The starting design was an antibody Fv directed at the toxin component of a bacterial HicA family toxin-antitoxin system.

Target sequence: MTPKEVVKALEKDGFTVVRVKGSHYQLKKGNLLVTVPMHGGDLSKTTLRSVLRQAKMRAEDLLEFL

Starting design: VH: QVQLQESGPGLVKPSETLSLTCTVSGGSITDGINLLGWIRQPPGKGLEWIGSILDGDLTYYNPSLKSRVTISVDTSKNQFSLKMNSMTAADTAVYYCARAPMDGDDEDSELEANLLEYWGQGTLVTVSS VL: QSALTQPPSVSGAPGQRVAISCTGSSATIGEDVDVHWYQQLPRTAPKLLIYGSSKRPSGVPDRFSGSQSGTSASLVITGLQPEDEADYFCQSLDTSINSSVFGTGTKVTVL

Predicted structure:
Amino acid sequence: MTPKEVVKALEKDGFTVVRVKGSHYQLKKGNLLVTVPMHGGDLSKTTLRSVLRQAKMRAEDLLEFL
Amino acid sequence: QVQLQESGPGLVKPSETLSLTCTVSGGSITDGINLLGWIRQPPGKGLEWIGSILDGDLTYYNPSLKSRVTISVDTSKNQFSLKMNSMTAADTAVYYCARAPMDGDDEDSELEANLLEYWGQGTLVTVSS
Amino acid sequence: QSALTQPPSVSGAPGQRVAISCTGSSATIGEDVDVHWYQQLPRTAPKLLIYGSSKRPSGVPDRFSGSQSGTSASLVITGLQPEDEADYFCQSLDTSINSSVFGTGTKVTVL
């Protein structure tokens, strides 16, 4: 998954991009705060797992919003 | 210095589509934080955000206008545009284009996703038969 | 449907202090969402005055200051000058609807 695909999926789940810091987007939903690195190509599995944990999402939930 | 200039018709008939273009000079619209926005102000009233485009393809629209608004970018002309369908007298306003600060690409910089530093002078659009 | 509410007008004599409130909700003014302020002189485009709730762009005098507490923000003008007579708007991001929002606007009159 590309970083922009992950951002769009998070936004469909109710997250909002609130800040840009360097090449990182910070998204907020209620009290949840998620950071997506916008570098390069596809996110690593480790990075994607971290994003899912911060967002309190399962992988199938994220893929459903693609 | 970065400058923004709105262009388009000053008079639009009811039910027609408004088409406005913002031309950016003194800097590329792809440099730094690439947030480009449209805002309007009815005469004697407050500011209303219409929508924004972030990094050329992440679009955000005011929910009250979303069904009739499209924002697009032409990087080859250093321009971005607003289309608004089904215009009515309530849409009579000064229309502004705006953009984020130019030095948001510094790794240490932190900028809000809705921050608009550079504004055009505004163009009055009147909707009248 | 979140709105940022400002007083319609405030006034002060030259040299005085005026404060403009911007009242929101947890969805519009919170710890992770900052407030921006714009000055609009008569018949001109808005100009960025305060960003990140309290930061001044280059060229903005230090008599302008901003702050945020709870679900409200405040713009303070000290040493009020005749040229400060303008409309002032706050701006934030409503995270419940993913929408930028402007405050209702405040006219500052210098007596």

Numbering is sequential along each chain. Antibody residues are marked HC (heavy chain) or LC (light chain), and unmarked residues are the target's. All structures and binding effects described here were predicted by a model, and none is an experimental finding.

CDR-H3 lay along a target strand, with HC Ala113, HC Leu111 and HC Ser109 making backbone hydrogen bonds to Val18, Val20 and Gly22. HC Glu110, HC Glu112 and LC Asp34 formed salt bridges with Arg19. On one side, CDR-H2 met Tyr25 and the helix bearing Lys4, Lys8 and Glu11. On the other, CDR-L1 reached Lys28 and Leu33, while CDR-L3 covered Thr16 and Val18. Each round was compared with the parent, the best design up to that point.

Round 1 combined HC Leu58Tyr with LC Asp34Glu and left predicted binding about the same. The larger ring in CDR-H2 added Lys4 and Val7 to the leucine's contacts with Lys8 and Tyr25. However, the glutamate in CDR-L1 dropped the Arg19 salt bridge, and HC Asp55 lost its backbone hydrogen bond to Lys4. These effects may have cancelled, and the parent stayed.

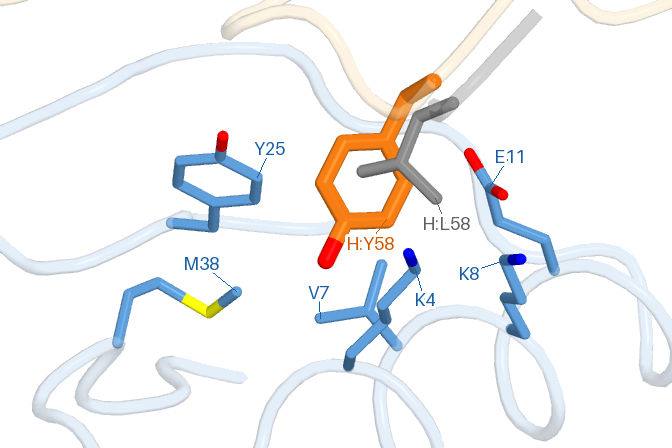
HC Leu58Tyr near Lys4, Val7, Lys8 and Tyr25, with the old side chain gray, the new one orange and target residues blue. These views use one predicted model apiece and draw its polar contacts as dashes; some don't hold up in repeat predictions, and the text doesn't count them.

In round 2, HC Glu107His, LC Leu93Ile and LC Thr95Trp made no appreciable predicted difference and were set aside. In CDR-L3, the isoleucine held Val18 but released Thr16, while the tryptophan kept the threonine's Thr16 contacts and extended to Lys28. HC Glu107 had only grazed Gly22, so little was lost when the histidine found no steady partner.

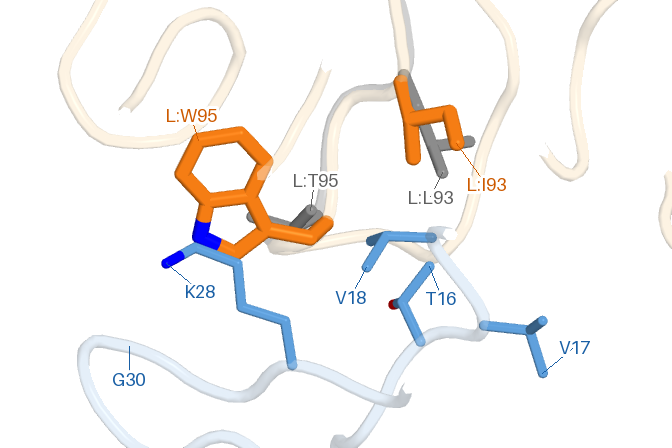
LC Thr95Trp and LC Leu93Ile beside Thr16, Val18 and Lys28.

Round 3 paired HC Leu58Trp with HC Tyr60Ser, a neutral result in the prediction. The tryptophan spread across the helix from Lys4 to Glu11 and hydrogen-bonded to Tyr25. The short serine gave up the tyrosine's hydrogen bond and packing with Glu11, and HC Asp55 again lost its backbone bond to Lys4. The site had room for an aromatic ring, but neither mutation was kept.

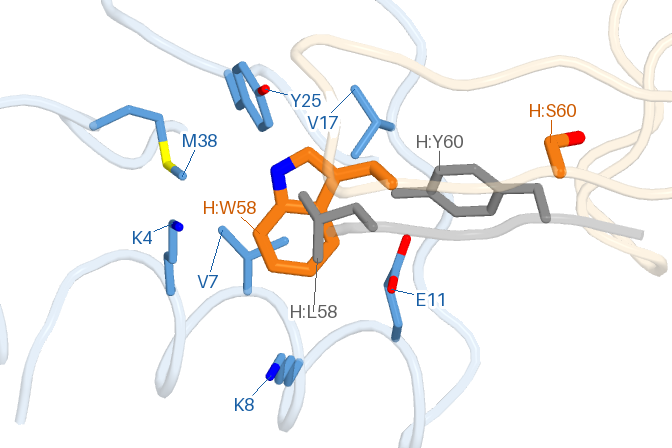
HC Leu58Trp and HC Tyr60Ser with Lys4, Lys8, Glu11 and Tyr25.

HC Leu54Ile and HC Glu110Lys, in round 4, gave a predicted loss. The complex could not be modelled with confidence, so the new contacts were unknown. Putting a positive charge where glutamate had paired with Arg19 and lain against Lys21 was a plausible cause, though reshaping the leucine that touched Tyr25 may also have mattered.

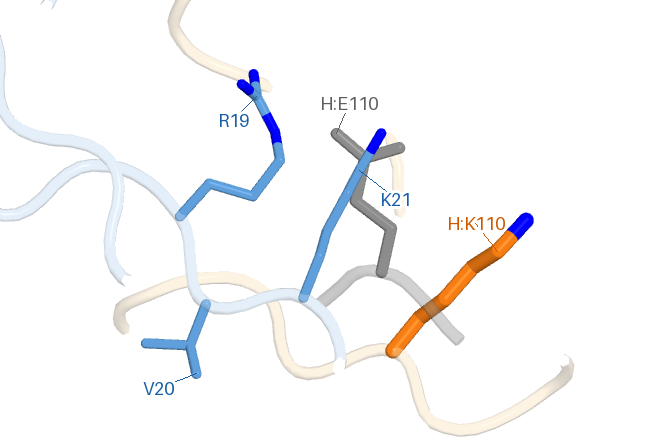
HC Glu110Lys next to Arg19, Val20 and Lys21.

Round 5 introduced LC Val33Gly and LC Asn98Asp, which were expected to hurt badly. No reliable binding arrangement emerged. Glycine removed the side chain that had rested on Lys28 and may have loosened CDR-L1, while aspartate placed a charge where a neutral amide had met Thr16.

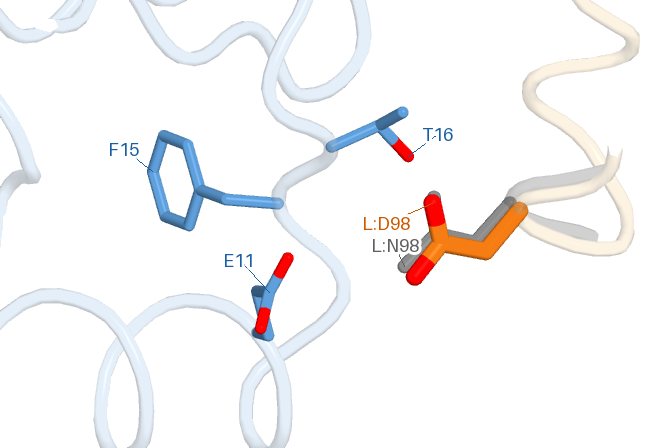
LC Asn98Asp with Glu11, Phe15 and Thr16.

For round 6, HC Ser109Trp and LC Leu93Tyr produced a large predicted loss, again with the antibody's placement uncertain. The serine had sat close enough to Gly22 for their backbones to pair, and the leucine had fitted against Thr16 and Val18. A bulky ring could have crowded either site.

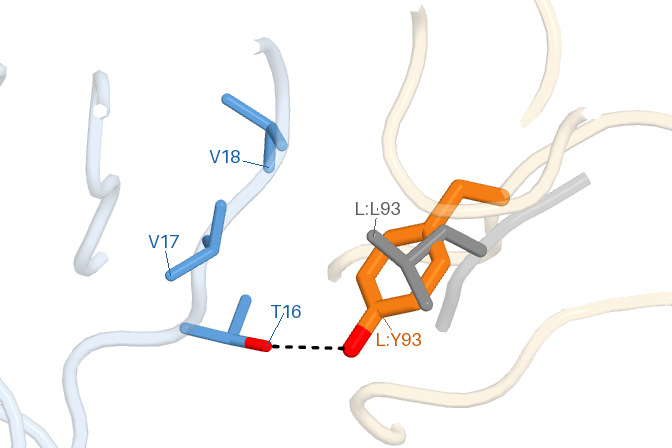
LC Leu93Tyr beside Thr16, Val17 and Val18.

Round 7 brought LC Val33Thr together with LC Asp34Glu for a predicted gain, and this design became the parent. The threonine left Lys28 and only brushed Val18, and the glutamate had no steady contact. LC Asp32 took up a salt bridge with Arg19, losing its backbone bond to that residue and its contact with Leu33. CDR-L1 seemed to have resettled, but the contacts did not clearly explain the gain.

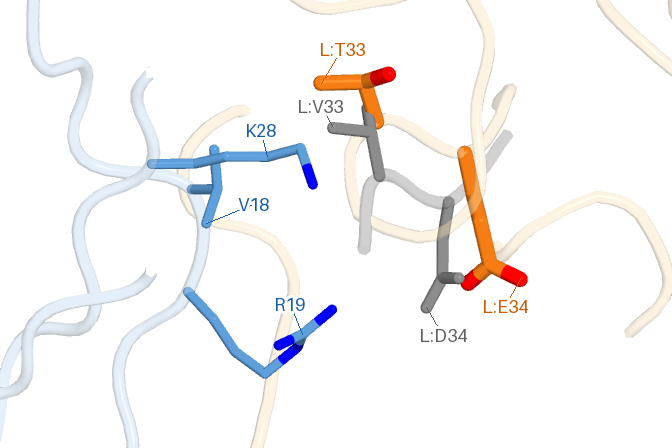
LC Val33Thr and LC Asp34Glu near Val18, Arg19 and Lys28.

With HC Leu58Gly and LC Leu93Gln, round 8 showed a steep predicted loss and yielded no dependable model of the complex. One mutation removed the packing against Lys8, and the other put a polar amide against Thr16 and Val18. Giving up nonpolar contact on both flanks was probably too costly.

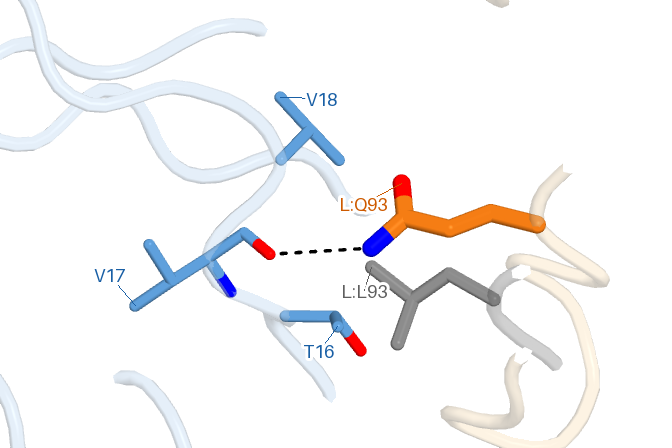
LC Leu93Gln alongside Thr16, Val17 and Val18.

The mutations of round 9, HC Asp57Glu and HC Ala113Pro, were expected to hurt. The longer acid in CDR-H2 kept its Lys4 salt bridge and added one to Lys8. Proline still lay against Val17 and Val18 but, having no backbone NH, lost the hydrogen bond to Val18. That break in the strand pairing was the likelier cause, though LC Asn98 also left Thr16.

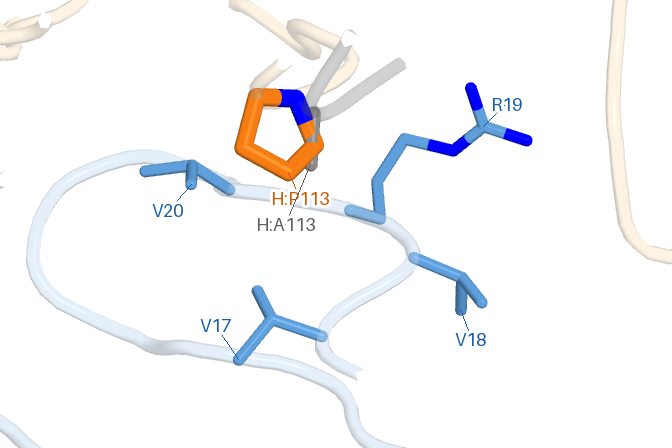
HC Ala113Pro against the strand from Val17 to Val20.

Round 10 tried LC Gly30Asp and LC Glu34Leu, which were expected to help and were carried forward. The aspartate formed a salt bridge with Lys28 where glycine had made no steady contact, and the leucine lightly touched Arg19 in place of an unpaired acid. LC Asp32 traded its Arg19 salt bridge for its earlier backbone bond and Leu33 contact, and LC Thr33 settled against Lys28. Better placement of the loop's negative charge may have accounted for the gain.

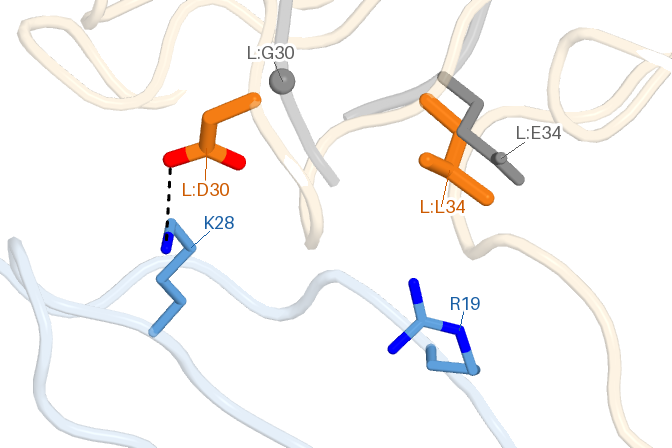
LC Gly30Asp and LC Glu34Leu with Arg19 and Lys28.

In round 11, HC Ile33Val and HC Asp108Ile led to a predicted loss. The valine in CDR-H1 still met Val20, and the isoleucine gave up only a faint contact with Lys21. Next door, however, HC Ser109 lost its backbone bond to Gly22, which suggested a disturbed CDR-H3. LC Thr33 also slipped off Lys28.

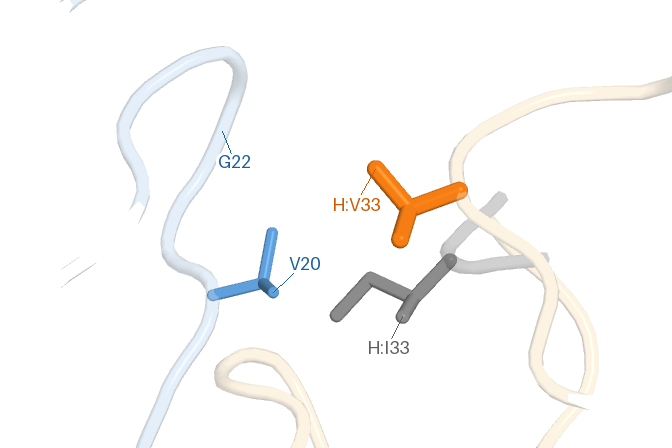
HC Ile33Val near Val20 and Gly22.

LC Asp32Tyr and LC Leu93Tyr followed in round 12, with a large predicted loss and no trustworthy pose. The first exchanged a compact acid paired with Lys28 for a neutral ring, and the second enlarged the side chain facing Val18. Tyrosine at LC 93 had also featured in the round 6 loss, but was never tested alone.

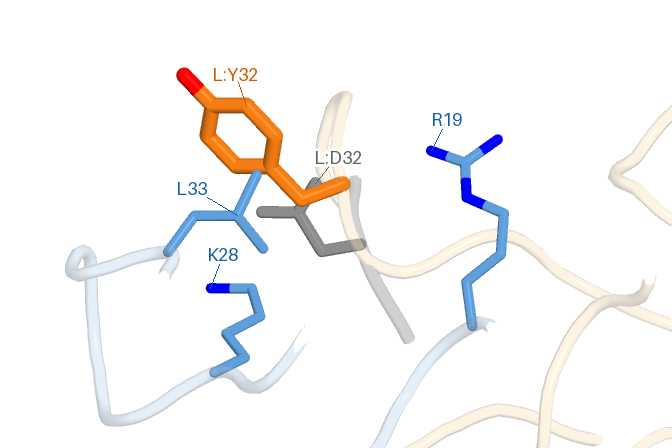
LC Asp32Tyr among Arg19, Lys28 and Leu33.

Round 13 combined HC Asp57Glu, HC Pro101His and HC Glu112Asp, giving a predicted gain and a new parent. The glutamate again bridged Lys4 and Lys8, this time with the Val18 backbone bond intact. The shorter HC Asp112 kept the Arg19 salt bridge, and HC 101 made no steady contact before or after. HC Asp55 gained a salt bridge to Lys4, HC Leu58 reached Val7, and HC Met102 met Val20 as HC Ile33 left it, while LC Thr95 released Thr16. Fuller pairing with the helix lysines was a reasonable explanation, although no mutation was isolated.

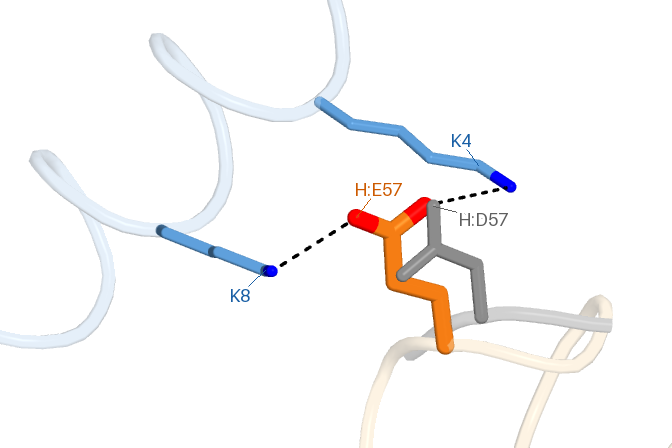
HC Asp57Glu with Lys4 and Lys8.

HC Glu107Val and LC Asp32Asn, in round 14, were expected to hurt severely. The asparagine kept the backbone bond to Arg19 but lost the Lys28 salt bridge and the Leu33 contact, and LC Asn98 lost a hydrogen bond to Gly14. The valine, like the glutamate before it, only skimmed the Gly22 loop. These changes did not readily explain so large a drop.

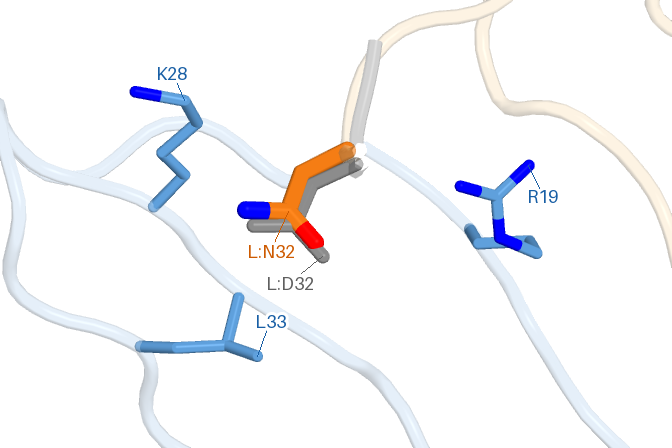
LC Asp32Asn beside Arg19, Lys28 and Leu33.

Round 15 made HC Leu58Pro, HC Glu110Asn and LC Asp32Glu, and the predicted loss was large. Proline abandoned Val7, Lys8 and Tyr25, while nearby HC Asp55 lost its Lys4 salt bridge and HC Tyr60 its Glu11 hydrogen bond. The neutral asparagine still touched Arg19 and Lys21 but could form no salt bridges, and LC Glu32 switched its pairing from Lys28 to Arg19. The weakened contacts of both heavy-chain loops probably contributed.

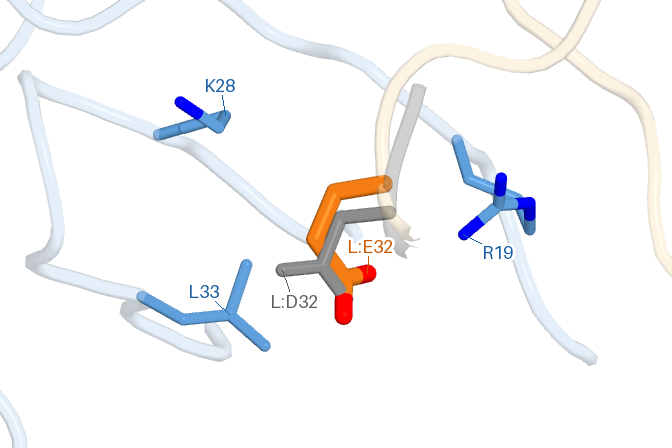
LC Asp32Glu with Arg19, Lys28 and Leu33.

In round 16, HC Leu54Ile, HC Asp55Glu and LC Thr33Arg came out as a predicted loss. The isoleucine shifted from Val17 and Val20 to Tyr25, the glutamate lost the aspartate's bonds to Lys4 and Tyr25, and HC Glu57 let go of Lys8. The arginine still touched Lys28, setting like charges together. Either a displaced CDR-H2 or that repulsion could have been responsible.

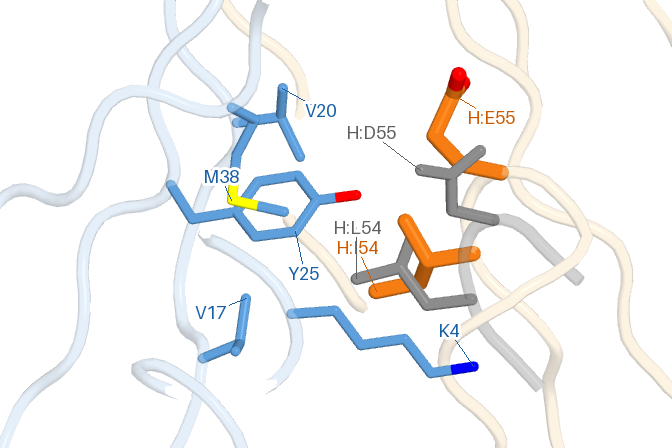
HC Leu54Ile and HC Asp55Glu near Lys4, Val17, Val20 and Tyr25.

Round 17 tested HC Asp55Glu, HC Glu107Leu and LC Asp32Ala, with predicted binding essentially unchanged, so the parent remained. The glutamate retained only a backbone bond to Lys4, while the leucine settled onto Gly22. The alanine kept the Arg19 backbone bond and Lys28 packing without a salt bridge. Unless the leucine compensated, neither aspartate was essential, and the lost charge alone was unlikely to explain round 14.

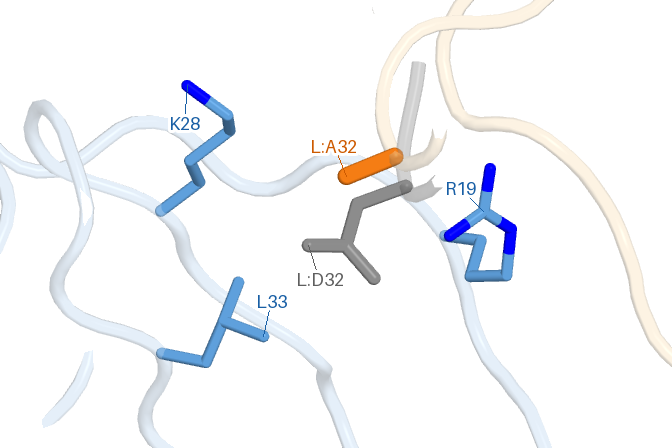
LC Asp32Ala next to Arg19, Lys28 and Leu33.

The best design overall came from round 13. It carried HC Asp57Glu, HC Pro101His, HC Glu112Asp, LC Gly30Asp, LC Val33Thr and LC Asp34Leu, a large predicted gain over the start, with an interface modelled at moderate confidence.

Final design: VH: QVQLQESGPGLVKPSETLSLTCTVSGGSITDGINLLGWIRQPPGKGLEWIGSILDGELTYYNPSLKSRVTISVDTSKNQFSLKMNSMTAADTAVYYCARAHMDGDDEDSELDANLLEYWGQGTLVTVSS VL: QSALTQPPSVSGAPGQRVAISCTGSSATIDEDTLVHWYQQLPRTAPKLLIYGSSKRPSGVPDRFSGSQSGTSASLVITGLQPEDEADYFCQSLDTSINSSVFGTGTKVTVL

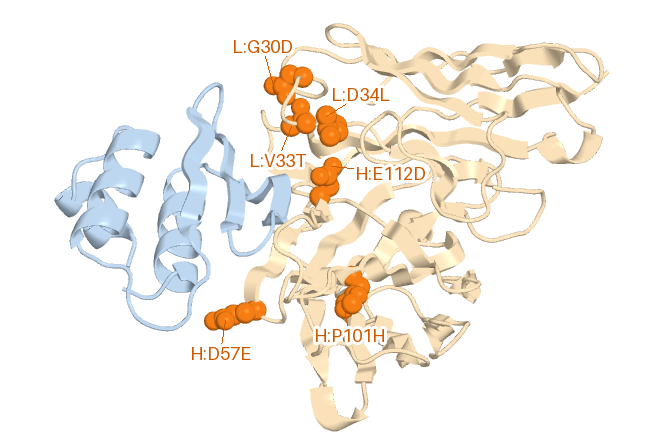
The final complex, with the target pale blue, the antibody pale orange and side chains that differ from the start as orange spheres.

For this target, the predictions favored a CDR-H3 whose backbone paired with Val18, Val20 and Gly22 through HC 113, HC 111 and HC 109, surrounded by acids matched to the target's basic residues. These were glutamate at HC 57 for Lys4 and Lys8, acids at HC 110 and HC 112 for Arg19 and Lys21, and aspartate at LC 30 for Lys28. The acid at LC 34 was dispensable. Leucines at HC 54, HC 58 and LC 93 supplied nonpolar packing, and aromatics at HC 58 were tolerated without evident benefit.

Because mutations always came in groups, the things to avoid were inferences: proline at HC 113, proline or glycine at HC 58, isoleucine at HC 54, loss of the acid at HC 110, tyrosine or glutamine at LC 93, and glycine or arginine at LC 33. LC 32 appeared safest as aspartate or alanine.